# A nanobody against a bacterial DUF302 protein

The surface that this nanobody covers on a bacterial DUF302 domain-containing protein centres on a helix rich in leucine and valine. Beside it lie the target's N-terminal loop, a short strand and neighbouring helices that mix nonpolar and charged side chains.

Target sequence: MALNLGISRTVKLDFDDAVARVKEVFKENGFGAITEMDVKKILKEKIGADFKKYTILGMCNPKIAMEAISVSDDIGLLLPCNVCVYENKNGEIVVSAINPETLLGLVDIKEMNEKASIVKEKIIKSIDNI

Starting nanobody: QVQLAESGGGLVQAGGSLRLSCAASGRLSDFVGMGWFRQAPGKERDFVAGILLFIGLTYYADSVKGRFTITRDNYKNTLYLQMDSLKPEDTAVYYCKGIKNVNSRGDILNVWGQGTLVTVSS

A model of the two together, with the target as the first chain:
Amino acid sequence: MALNLGISRTVKLDFDDAVARVKEVFKENGFGAITEMDVKKILKEKIGADFKKYTILGMCNPKIAMEAISVSDDIGLLLPCNVCVYENKNGEIVVSAINPETLLGLVDIKEMNEKASIVKEKIIKSIDNI
Amino acid sequence: QVQLAESGGGLVQAGGSLRLSCAASGRLSDFVGMGWFRQAPGKERDFVAGILLFIGLTYYADSVKGRFTITRDNYKNTLYLQMDSLKPEDTAVYYCKGIKNVNSRGDILNVWGQGTLVTVSS
């Protein structure tokens, strides 16, 4: 079942190249990968499971993050902008980024909605350049 | 197109309780999140309470925290707002809102109900 939570595409890169390319294009648009979780490795180490290729990248623009947290301390619950890279059931590599308009639109603060729209366009530009 | 309809508003004395309902014409699970907003006469619409539907995370405006509770019933496709310890300043038209992604390209749909009036008398 697709939850339809974000902005996504399949890519014609192998998994490791896709992760590296995502970091590169997001950095060009002002978002650095400040966290990286290799889910397959973590699950093998923690519970002995053999899981599919899946990495979660926490992407951050520090100025935007500071401005958001300055609106409300609890905004940090919605940060950073997560980007997932994973292998789907068909063996295709998928890149999926959270749509900030849906997350911040739930609070519906005008200032935050305007920032979320700007961030969304940068996410779309990054994903299109993979 | 999914529609939202609020009900349960009315007149209540300060300190009293009301439960608002928001019935969806489709599945709640089609939304990323839903929430309640309110608009007092002459004021802008303010956030009251919200829920991220896929994990059930709830969050509240400071002015209602501890007094209001947002819940949902996926079987009935209905969102609720339990309002306890009501104050005259809670008087407003209450609106239900849902947000969904309509495609994988970032297009979204905001769905609003028509509102239900809550009047809290002192």

All structures and outcomes here are computed, so every statement about binding is a prediction and not a measurement. Residues are numbered sequentially along each chain, not by an antibody scheme. Mutations are always in the binder, and each design is compared with its parent, the best design so far.

## CDR3 and the target's strand

The first design carries G106Q in CDR3, where the glycine backbone hydrogen-bonds to target N99 and K120. It is predicted to bind far worse, and no reliable binding pose emerges. The loop probably needs glycine's small size or unusual backbone freedom here.

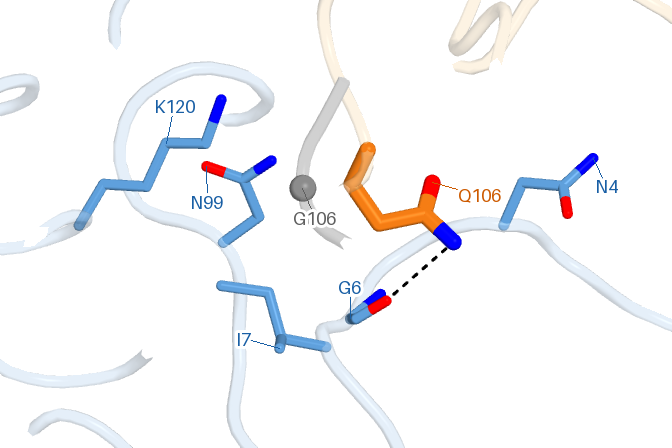
G106Q near target N4, N99 and K120, with the old side chain gray, the new one orange and target residues blue. Each close-up shows one of several predicted models, with close polar atoms joined by dashes; the text counts only contacts that most of the models share.

Next come I99Y, N101L, R105M and G106I together. Binder I99 rests on target T102, G105 and L106, and binder N101 hydrogen-bonds to target N4, L5 and N99. Binder R105, next to the glycine, forms a salt bridge with target D128. The set is expected to hurt greatly, leaving the pose uncertain. Lost polar bonds and crowding at the glycine are both plausible causes.

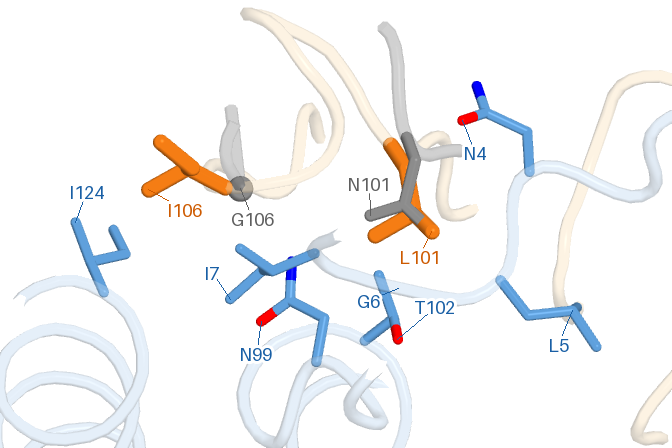
N101L and G106I, laid onto the parent's pose, near target N4, L5, N99 and T102.

Y59I and S104A replace a CDR2 tyrosine lying against target L106 and V107 and a CDR3 serine bonded, backbone to backbone, to target S8. This design is predicted to bind better and becomes the parent. The alanine keeps the backbone bond, the isoleucine only grazes target V107, and binder I99 loses target L106. These contacts do not explain the gain.

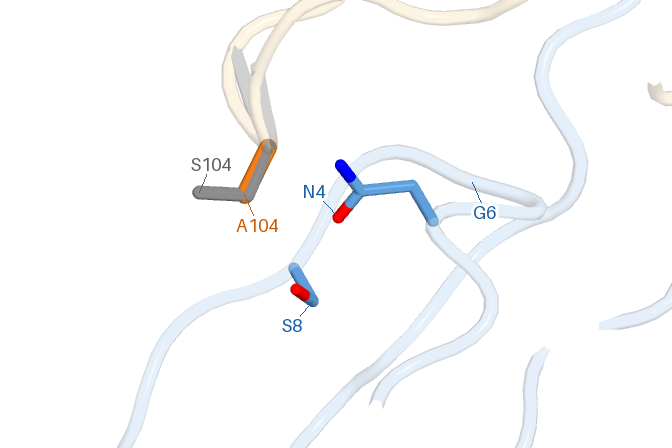
S104A beside target N4, G6 and S8.

I108V shortens a CDR3 side chain that touches target E101 and T102. Predicted binding is about the same, so the parent stays. Valine retains only the threonine contact, and binder V32 loses target L5, which suggests some tolerance at these spots.

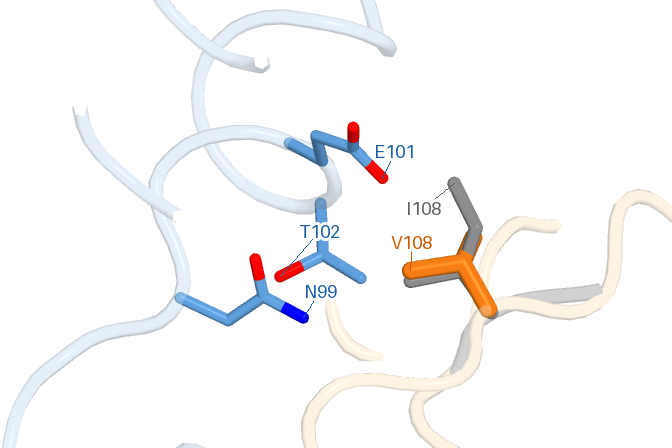
I108V beside target N99, E101 and T102.

I59Y and A104P alter the isoleucine grazing target V107 and the alanine bonded to target S8. The pair is expected to hurt badly, and the complex cannot be modelled with confidence. Since tyrosine merely restores the starting residue, proline is the likely cause. It lacks a backbone NH and restricts the chain, either of which could disrupt pairing with the target's strand.

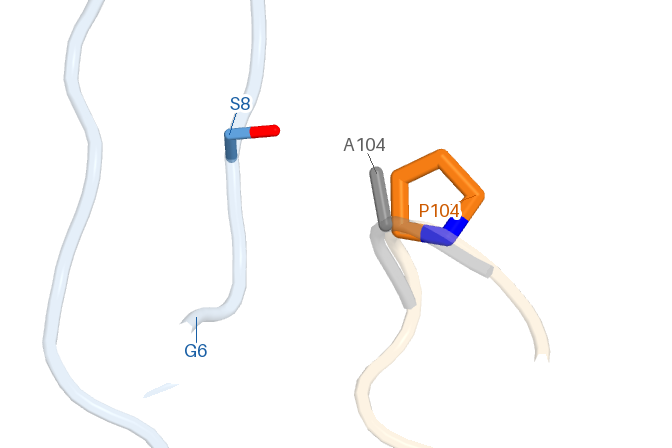
A104P beside target G6 and S8.

## The loops around the central helix

Another design combines V32M, L52Y, I99N and I108V. In the parent, V32 of CDR1 touches target L5 and T102, and L52 of CDR2 touches target L103 and L106. Binder I99 meets target T102 and G105, while binder I108 meets target E101 and T102. The combination is expected to help, and all four mutations are carried forward.

The methionine adds target L103, and the tyrosine reaches target L78 and hydrogen-bonds to the backbone of target L103. The new asparagine bonds to the backbone of target T102, while the valine makes only light contact. Binder N101 also gains a bond to target T102. These added bonds may contribute, but this design alone cannot assign the credit.

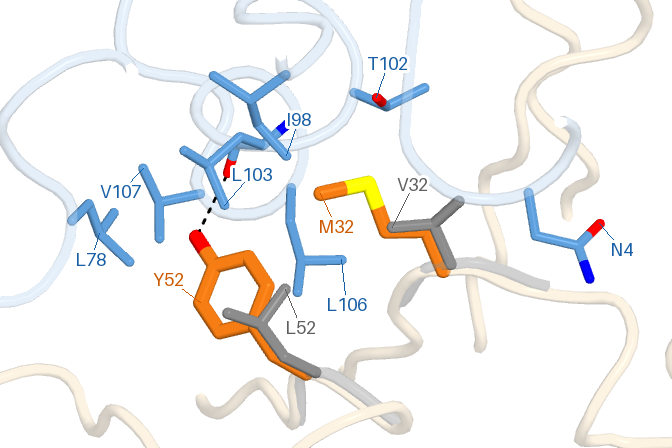
L52Y and V32M among target L78, T102, L103 and L106.

N101F and R105K change the asparagine now bonded to target L5, N99 and T102 and the arginine paired with target D128. The result is predicted to bind much worse, with no dependable pose. Lysine keeps the positive charge, so suspicion falls mainly on a bulky ring entering a polar network, though neither mutation is tested alone.

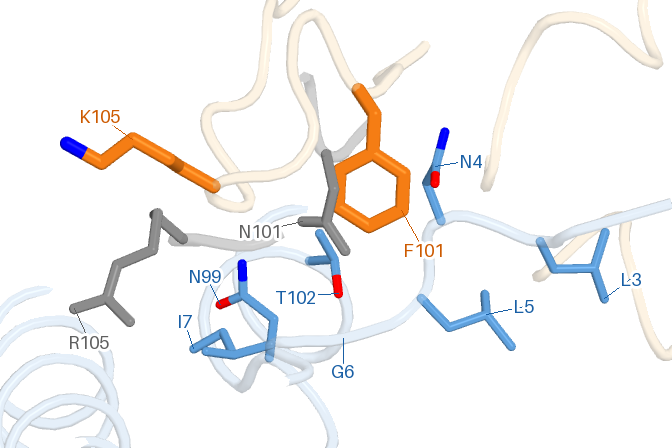
N101F and R105K, with target N4, L5, N99 and T102.

D30E, G50Y, K100V and R105D span all three loops. Binder D30 has no lasting contact, G50 brushes target L106, K100 brushes target T102, and R105 pairs with target D128. Together they are expected to hurt severely, and no convincing complex forms. Aspartate could repel target D128, and tyrosine may be too large for the glycine's place.

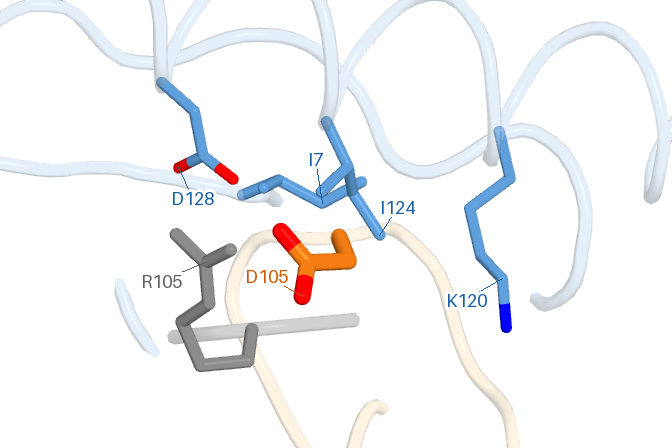
R105D, laid onto the parent's pose, near target K120, I124 and D128.

M32V and Y52L restore two starting residues. The methionine touches target L5, T102 and L103, and the tyrosine touches target L78, L103 and L106. This design is predicted to bind worse. Valine no longer reaches target L103, while leucine gives up target L78 and the backbone hydrogen bond. The larger pair appears to benefit from its extra reach.

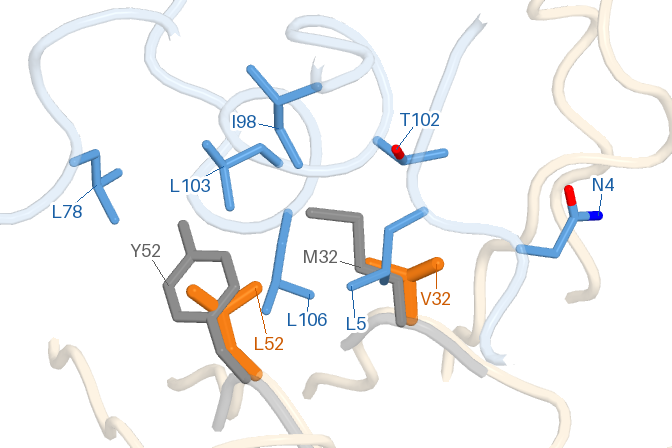
Y52L and M32V among target L5, L78, L103 and L106.

## CDR2 and the nonpolar patch

G50P replaces the CDR2 glycine that lightly touches target L106. The mutation is expected to help greatly, and this design becomes the parent. Proline sits against target L106 and V107. Elsewhere, binder F47 trades target V107 for V71 and I109, binder F54 gains target L3, and binder M32 loses target L103. The compact ring probably fills a nonpolar gap and may also stiffen the backbone.

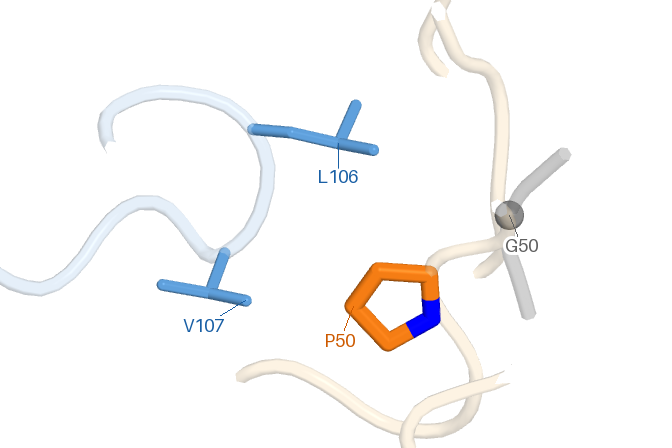
G50P beside target L106 and V107.

Y52F removes only the hydroxyl from the tyrosine that bonds to the backbone of target L103. The design is predicted to bind far worse. The ring still contacts target L78, L103 and L106, but the hydrogen bond is gone. Among other shifts, binder K97 loses its bond to the backbone of target L106. The hydroxyl seems to hold the loop in a position that nonpolar packing alone cannot secure.

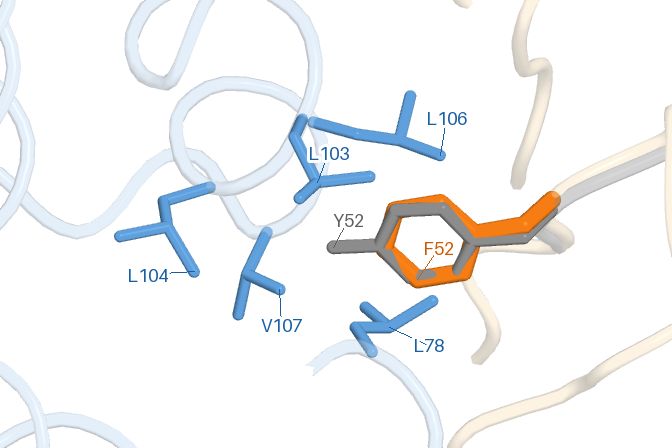
Y52F among target L78, L103 and L106.

G33R and Y52S change a CDR1 glycine skimming target L106 and the same tyrosine, which lies on target L78, L103 and L106. Much worse binding is predicted, without a trustworthy pose. Serine is probably too short to put its hydroxyl where tyrosine does, and arginine may crowd the nonpolar helix.

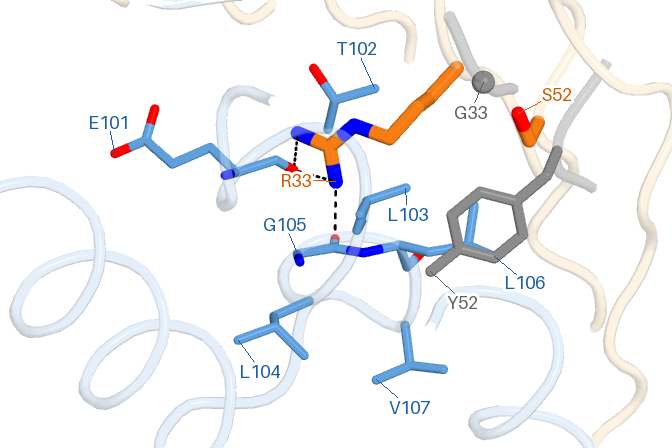
G33R and Y52S along target T102, L103, L106 and V107.

## The flanks and centre of the site

L57Y exchanges a CDR2 leucine nestled against target D74, L77 and L78. It is expected to hurt. Tyrosine keeps only target L77, while binder M32 loses target L5 and binder I59 loses target S72. Leucine's branched shape apparently fits this flanking helix better than a long, flat ring.

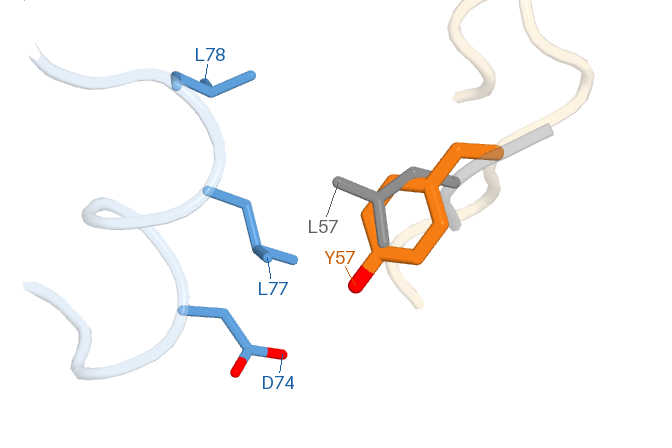
L57Y beside target D74, L77 and L78.

In CDR1, R27K replaces an arginine that lies against target M1. Predicted binding is essentially unchanged, and the parent is kept. Lysine finds no steady partner, so the contact with the tip of the target chain probably matters little.

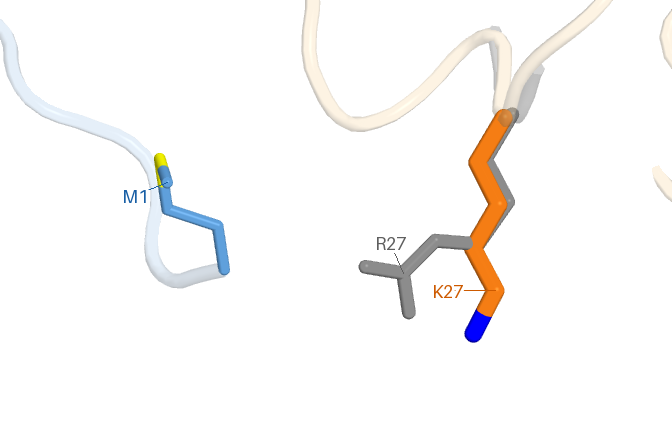
R27K near target M1.

N99H and V108S alter the binder asparagine bonded to the backbone of target T102 and the valine now resting on target E101 and T102. This design is predicted to bind worse. Both new residues engage target E101, histidine by packing and serine by a hydrogen bond. Neither holds target T102, and binder M32 loses it too, although binder F54 gains it. The new contacts seem a poor exchange for the old ones.

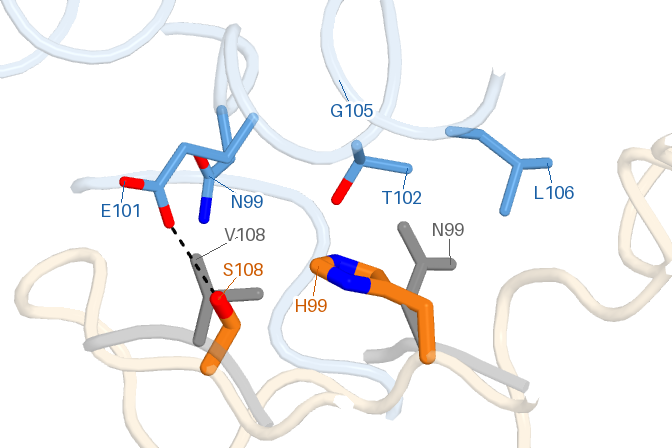
N99H and V108S near target N99, E101 and T102.

G33L, P50F, Y52N and L57I arrive together. The glycine skims target L106, the proline covers target L106 and V107, the tyrosine spans target L78, L103 and L106, and the leucine meets target D74, L77 and L78. The mutations are expected to hurt greatly, and the binder's placement becomes uncertain. Added bulk and loss of the tyrosine could each be responsible.

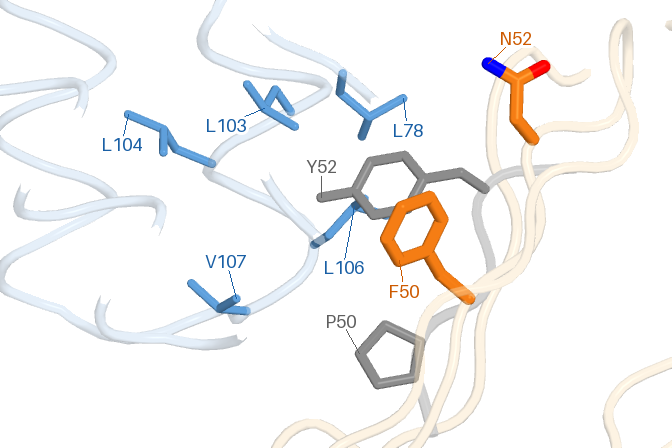
Y52N and P50F among target L78, L103, L106 and V107.

## What the target surface asks of a binder

The best design overall is the one that introduces G50P. It also carries V32M, L52Y, Y59I, I99N, S104A and I108V, and it is predicted to bind far better than the start, with a confidently modelled interface.

Final nanobody: QVQLAESGGGLVQAGGSLRLSCAASGRLSDFMGMGWFRQAPGKERDFVAPIYLFIGLTIYADSVKGRFTITRDNYKNTLYLQMDSLKPEDTAVYYCKGNKNVNARGDVLNVWGQGTLVTVSS

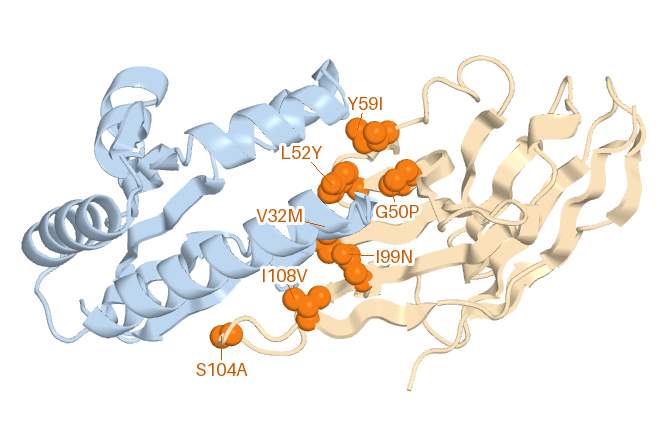
The whole final complex, with the target pale blue, the binder pale orange and side chains that differ from the start as orange spheres.

The predictions favor a close nonpolar fit around target L103, L106 and V107, secured by hydrogen bonds to the target's backbone. The clearest preferences are in the binder's CDR2: proline at 50, tyrosine with its hydroxyl at 52, and leucine over tyrosine at 57. Methionine at 32, isoleucine at 59, asparagine at 99 and alanine at 104 are supported only in combinations.

In CDR3, the favored designs keep glycine at 106, a backbone at 104 that can pair with target S8, asparagine at 101, and arginine at 105 opposite target D128. The evidence for the latter two comes only from grouped mutations. Binder positions 27 and 108 tolerate conservative changes. The predictions disfavor proline at 104, added bulk at 106 and loss of the hydroxyl at 52, and they argue less directly against large side chains at binder positions 33, 50 and 101.